# Fitting a nanobody to a nitroreductase domain

A lone histidine sits near the end of the target chain, in a site it shares with greasy side chains, a pair of helical glutamates and a lysine. The target is a nitroreductase domain-containing protein from the Patescibacteria group, and the binder is a nanobody.

Target sequence: MELTDVIKKRKSVRSFQKIDVPNEILEEIIALARTSPSAGAIRGYKAIITKEKIVRIDAPVYLVICANPEAYVSRYGERGKNLYSIQDATIFGAYVQLLLVDGGLASVWIGAFREDKIKNTLNIEKHLKPIAIIALGHSL

Starting nanobody: QLQLVESGGGLVQAGGSLRLSCTASGSHSFMGWFRQGPGKEREFVAYISVIRGNTYYADSVKGRFTISRDNAKNTLYLQMNSLKSEDTAVYYCAATDLGEYLYLVWGKGTRVTVSS

Structure prediction before any mutation:
Amino acid sequence: MELTDVIKKRKSVRSFQKIDVPNEILEEIIALARTSPSAGAIRGYKAIITKEKIVRIDAPVYLVICANPEAYVSRYGERGKNLYSIQDATIFGAYVQLLLVDGGLASVWIGAFREDKIKNTLNIEKHLKPIAIIALGHSL
Amino acid sequence: QLQLVESGGGLVQAGGSLRLSCTASGSHSFMGWFRQGPGKEREFVAYISVIRGNTYYADSVKGRFTISRDNAKNTLYLQMNSLKSEDTAVYYCAATDLGEYLYLVWGKGTRVTVSS
Repeated sequence: MELTDVIKKRKSVRSFQKIDVPNEILEEIIALARTSPSAGAIRGYKAIITKEKIVRIDAPVYLVICANPEAYVSRYGERGKNLYSIQDATIFGAYVQLLLVDGGLASVWIGAFREDKIKNTLNIEKHLKPIAIIALGHSL
Repeated sequence: QLQLVESGGGLVQAGGSLRLSCTASGSHSFMGWFRQGPGKEREFVAYISVIRGNTYYADSVKGRFTISRDNAKNTLYLQMNSLKSEDTAVYYCAATDLGEYLYLVWGKGTRVTVSS
């Protein structure tokens, strides 16, 4: 798909077919999205794939995008910890959404959630900070 | 809009082979093949990735089935070898309609019956 078509077609879709999306497809998208810009090429973030319902929106799959703020402290101090970690994870997540569209998938970015609940449900490591949840699947 | 037409199903003896075809009319991105056996839910069979062209298979068909596509003919294939009675199902082709909205379109299905 041409890039301009991908950008034009990216929409916030909140209703999905009950068809599984194999993890292997998502791993390919995640791998390619890691080419996104990163402060010092640190790429201090992680995407967690889960099929558990963790938000109100029903989807076959969720990606939890987590920043690792501590990965930035040594090189960039507090600005790295508090800003670059979130910037890197956010840019990565934006690439993921465009690559989902290129793969024929729809998604929505969810910024409103309880971090502690998400971390407990998914056993997310203490140093990781969930910054977004992407609900995804085949659009209704 | 996007229409998918499967062909190649039929009755075959266990151990035999069939080749399924799916022809797309309209702007599309092929996803893969699914099947629904008697009294069962629709299940994944084979997938072809748009991003890198990698192929993925359900464990039950690995080494026996091969997915491929011919972009010039807008056709998706499923080569099924060493067929078993458990492979008896209606087989569905799936593709994403690349129109204004990205949604999954299914073919009508083609029946495969494997006799012992």

Numbering runs sequentially along each chain, with no antibody scheme. Every structure and every change in binding here is predicted, and none is measured.

That histidine is the target's H138, and the binder's M31 and L104 start out against it. The binder's F34, L104 and W106 cover target I19, while its S49, N54 and Y56 hydrogen-bond to target E28. Its CDR3 loop meets target K9 through the backbone of L98 and G99. Each mutant is made from, and compared with, the best design so far, called the reference.

1. G99Q with L102W gives a large predicted loss. In the reference, the G99 backbone hydrogen-bonds to target K9, and L102 rests on target K9 and V101. The mutant has no reliable pose. Extra bulk may crowd this turn, but neither swap can be blamed alone.

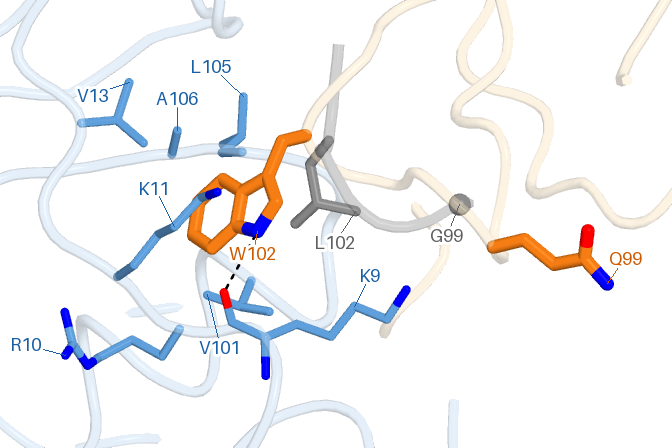
G99Q and L102W near target K9, V101 and L105, with old side chains gray, new ones orange and target residues blue. Dashes in these pictures mark polar contacts in a single prediction; only those that persist from model to model count as bonds in the text.

2. Combining G99Y, L102T and L104F also brings a large predicted loss. The same two positions change, along with the leucine lying on target I19 and H138. The new contacts cannot be placed with confidence. Glycine allows backbone angles that other residues resist, so its removal is one possible cause.

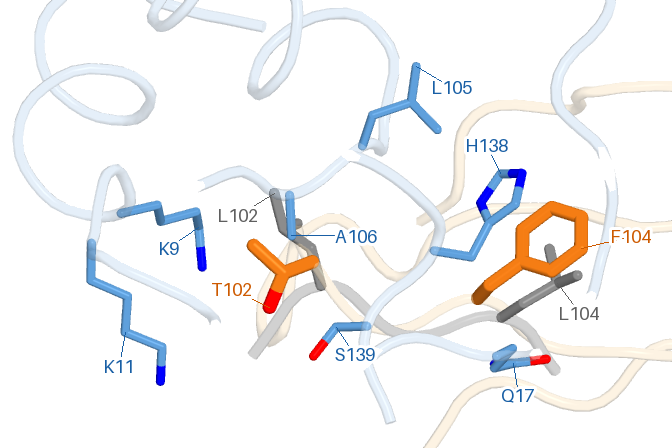
L102T and L104F with target K9, Q17, L105 and H138.

3. Y56R alone is a predicted loss. The tyrosine lies against target E24 and hydrogen-bonds to target E28. Arginine looks a natural partner for two glutamates, yet no dependable pose emerges, suggesting that opposite charge does not replace the ring's fit.

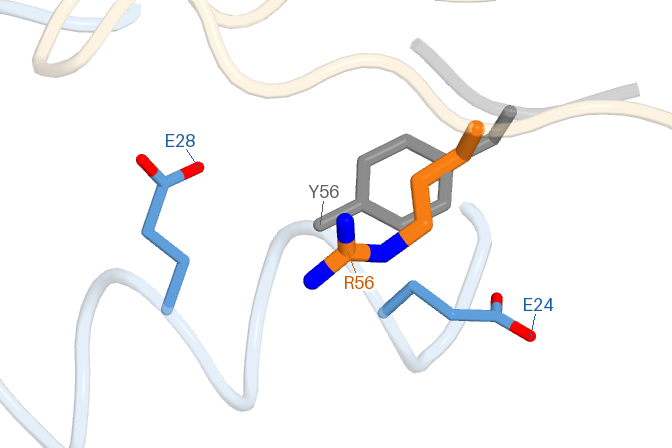
Y56R beside target E24 and E28.

4. With Y56N, the result is again a predicted loss, and the pose is uncertain. Asparagine can donate a hydrogen bond, but is probably too short to both cover target E24 and reach target E28.

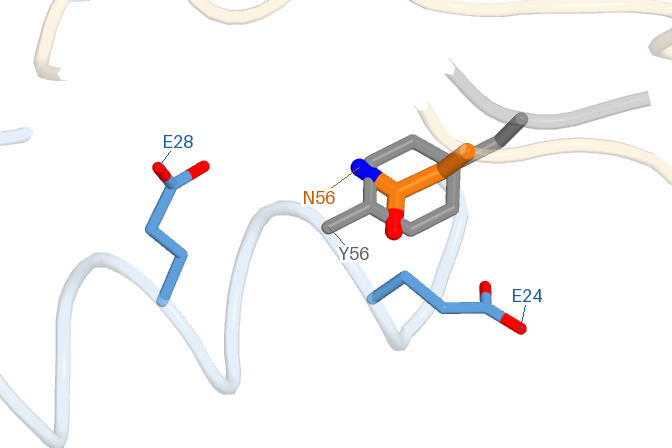
Y56N beside target E24 and E28.

5. V50L and Y101N together produce a predicted gain. L50 sits on target G103, as valine did, while N101 hydrogen-bonds to target K11, which tyrosine only grazed. Elsewhere, binder R52 meets target L32 and binder W106 bonds to target Q17, though binder T96 lets go of target G104. A longer aliphatic side chain may suit the surface that glycine leaves open, and the new bonds may help too. Both swaps enter the reference.

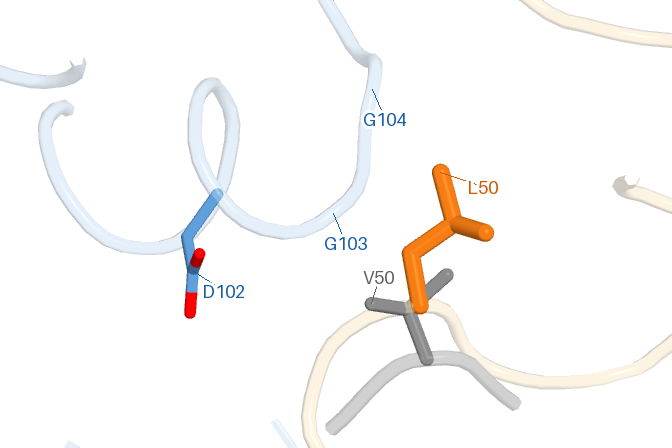
V50L with target D102, G103 and G104.

6. Y56H plus N101T leads to a large predicted loss. Histidine keeps the contacts with target E24 and E28, but misses target I25, which Y56 touches in this reference. Threonine drops the bond to target K11. Binder Y47, R52 and W106 each lose a contact as well, and new packing by binder T96 and L98 apparently does not compensate.

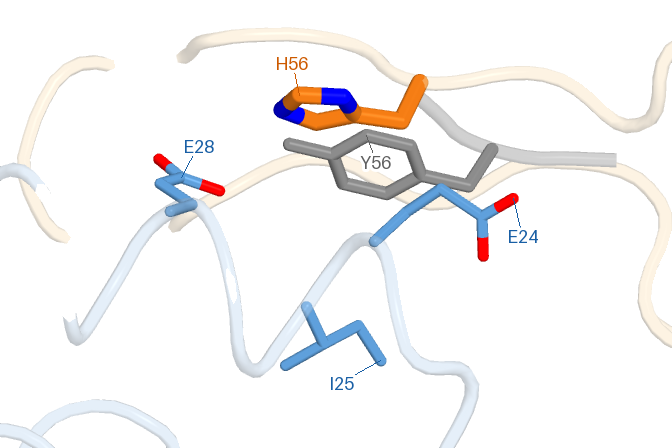
Y56H with target E24, I25 and E28.

7. R52N paired with Y103W comes out as a large predicted loss. R52 had leaned on target L32, and Y103 on target S139 and L140. Asparagine may be too short or tryptophan too big, but without a trustworthy pose these are guesses.

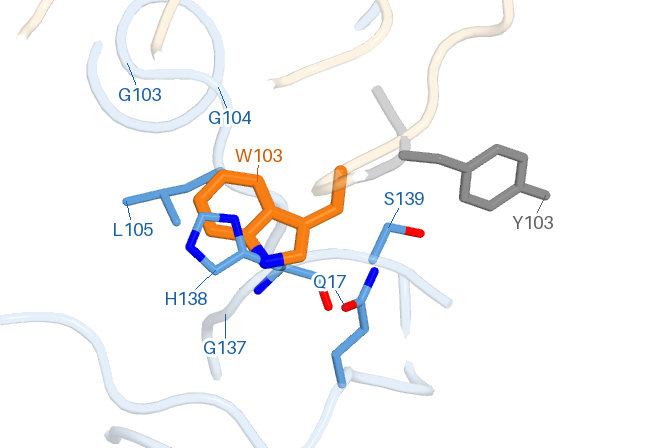
Y103W, laid onto the earlier design's pose, with target Q17, G104, H138 and S139.

8. For L98Y and L102R, the prediction is a loss. Y98 trades a backbone bond to target K9 for packing on target M1. R102 bonds to that lysine through its backbone, but gives up leucine's packing on target K9 and V101. Binder D97 and Y103 also pick up bonds to the lysine, while contacts with target L32, G103 and L140 disappear. The added hydrogen bonds seem a poor exchange for that packing.

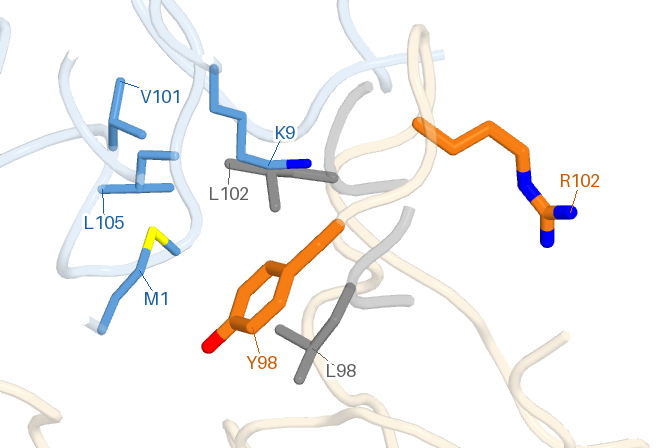
L98Y and L102R with target M1, K9, V101 and L105.

9. The single swap D97G causes a large predicted loss. Neither residue touches the target steadily, so direct contacts do not explain it. Binder R52 and Y103 slip off target L32 and L140 respectively, although binder L102 gains a backbone bond to target S139. The aspartate may hold CDR3 in shape.

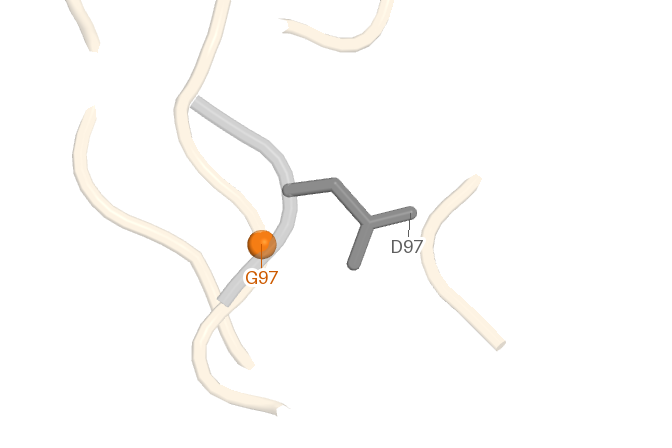
D97G, with no target residue close enough to draw.

10. Y47F and G99I yield a large predicted loss. Y47 had covered target P22 and I25, and G99 had bonded to target K9. The mutant cannot be placed reliably. The missing hydroxyl could matter, as could a branched residue in the glycine's turn.

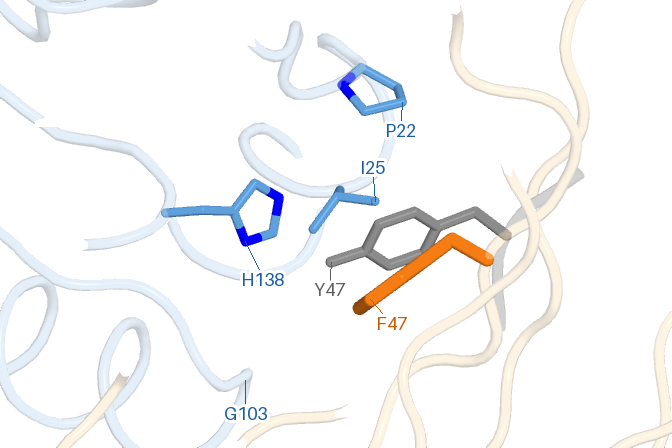
Y47F with target P22, I25, G103 and H138.

11. Y56R, G99L and L102Q add up to a large predicted loss, again with no convincing pose. They alter both the ring that meets target E24, I25 and E28 and the loop that meets target K9 and V101. Y56R was already unfavorable alone, and the loop swaps plausibly add to the damage.

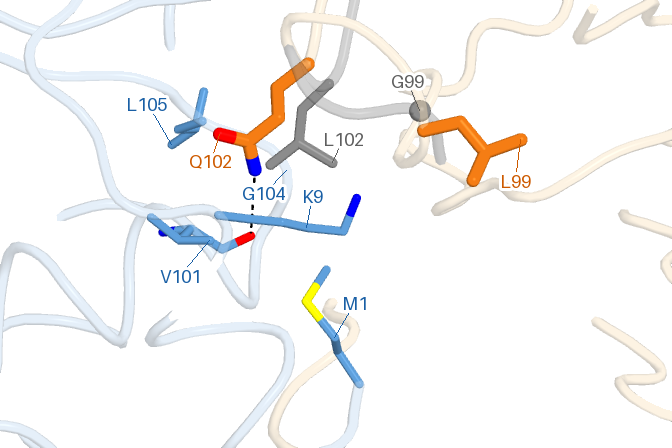
G99L and L102Q with target M1, K9 and V101.

12. M31H by itself registers a predicted loss. Methionine touches target G104 and H138, whereas histidine keeps only the first and adds a bond to the target's G103 backbone. Binder I51 shifts from target G103 to L32, binder L98 reaches target M1, and binder R52 and Y103 lose packing. The new bond may not repay this rearrangement.

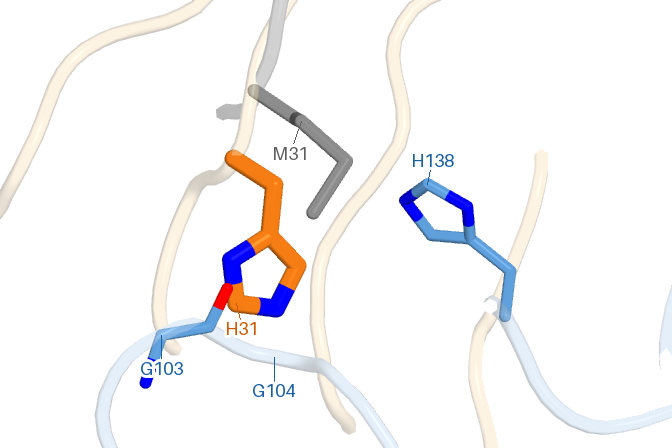
M31H with target G103, G104 and H138.

13. M31H, now with T55K and Y103T, delivers a predicted gain. This time H31 rests on target H138 and leaves target G104. Binder position 55 makes no steady contact before or after, T103 gives up tyrosine's packing on target S139 and L140, and binder R42 reaches target I19. Since M31H alone was a loss, one or both companions appear to make the difference, though the contacts do not show how. All three swaps carry forward.

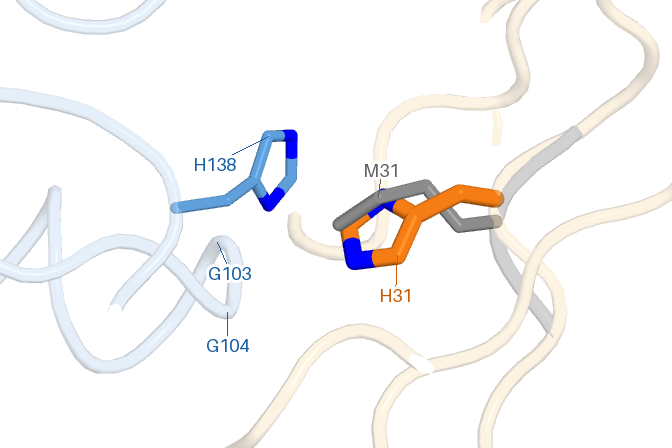
M31H in the triple mutant, with target G103, G104 and H138.

14. L98P earns a predicted gain. In this reference L98 only brushes target K9, while P98 bonds to it through the backbone, as binder E100 now does. Binder H31 and L102 settle onto target G104. In exchange, binder N101 loses its bond to target K11, and L102 leaves target M1 and K9. Proline may stiffen the loop with its carbonyls facing the lysine. The swap joins the reference.

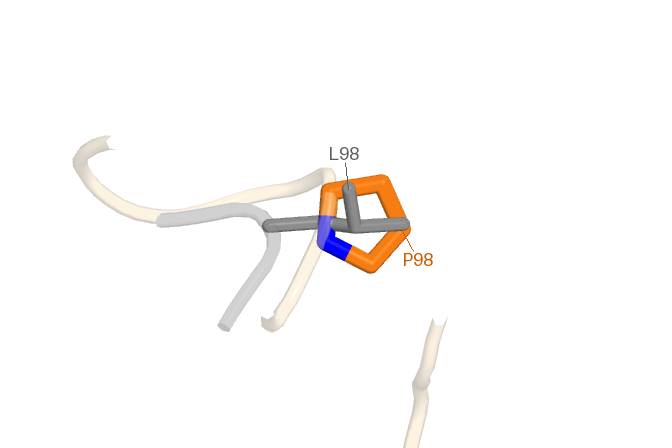
L98P, with no target residue close enough to draw.

15. R52W with L104A results in a large predicted loss. W52 keeps target L32 and adds target E28, while A104 retains the backbone bond to target Q17 and the contact with target H138. These local contacts do not explain the outcome. Others form nearby, but binder R42, I51 and T103 lose packing on target I19, D102 and L140 respectively, so the binder may sit less well overall.

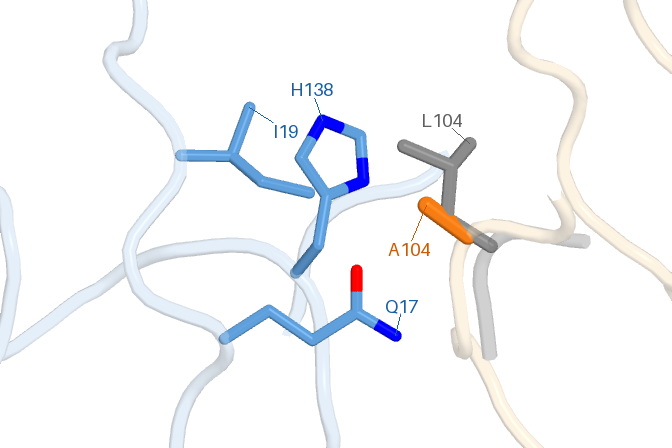
L104A with target Q17, I19 and H138.

The best design is mutant 14, carrying M31H, V50L, T55K, L98P, Y101N and Y103T. It shows a large predicted gain over the start, with moderate confidence in its modelled interface.

Final nanobody: QLQLVESGGGLVQAGGSLRLSCTASGSHSFHGWFRQGPGKEREFVAYISLIRGNKYYADSVKGRFTISRDNAKNTLYLQMNSLKSEDTAVYYCAATDPGENLTLVWGKGTRVTVSS

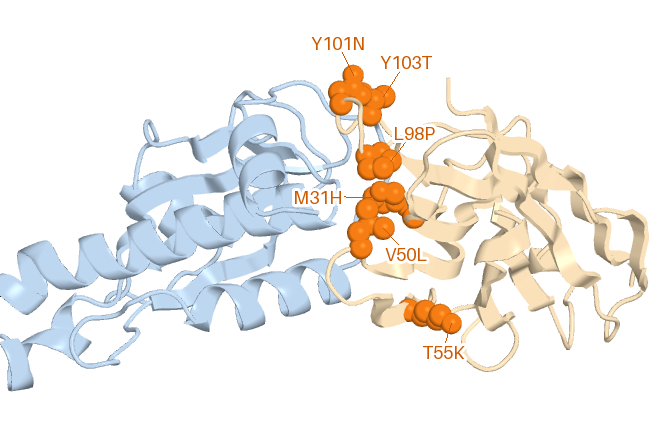
The final complex, with the target pale blue, the binder pale orange and side chains that differ from the start as orange spheres.

So what does this target want? Along its acidic helix, the predictions favor tyrosine at binder position 56, covering target E24 and I25 and sharing target E28 with binder S49. They also favor broad packing: binder Y47 on target P22, I25 and H138, binder F34 and W106 on target I19, and aliphatic binder L50 and I51 over target G103, with the long binder R52 reaching target L32. Target H138 is met by binder L104 and H31, the latter favored only in the company of K55 and T103.

Target K9 appears best served by backbone carbonyls from a well-shaped CDR3, with binder D97, P98 and G99 in place and a leucine at 102 against target V101. The predictions argue against trading the binder's Y56 for arginine or asparagine, or cutting D97 down to glycine just because it makes no steady contact. Replacing binder G99 or L102 also looks risky, although neither was changed alone.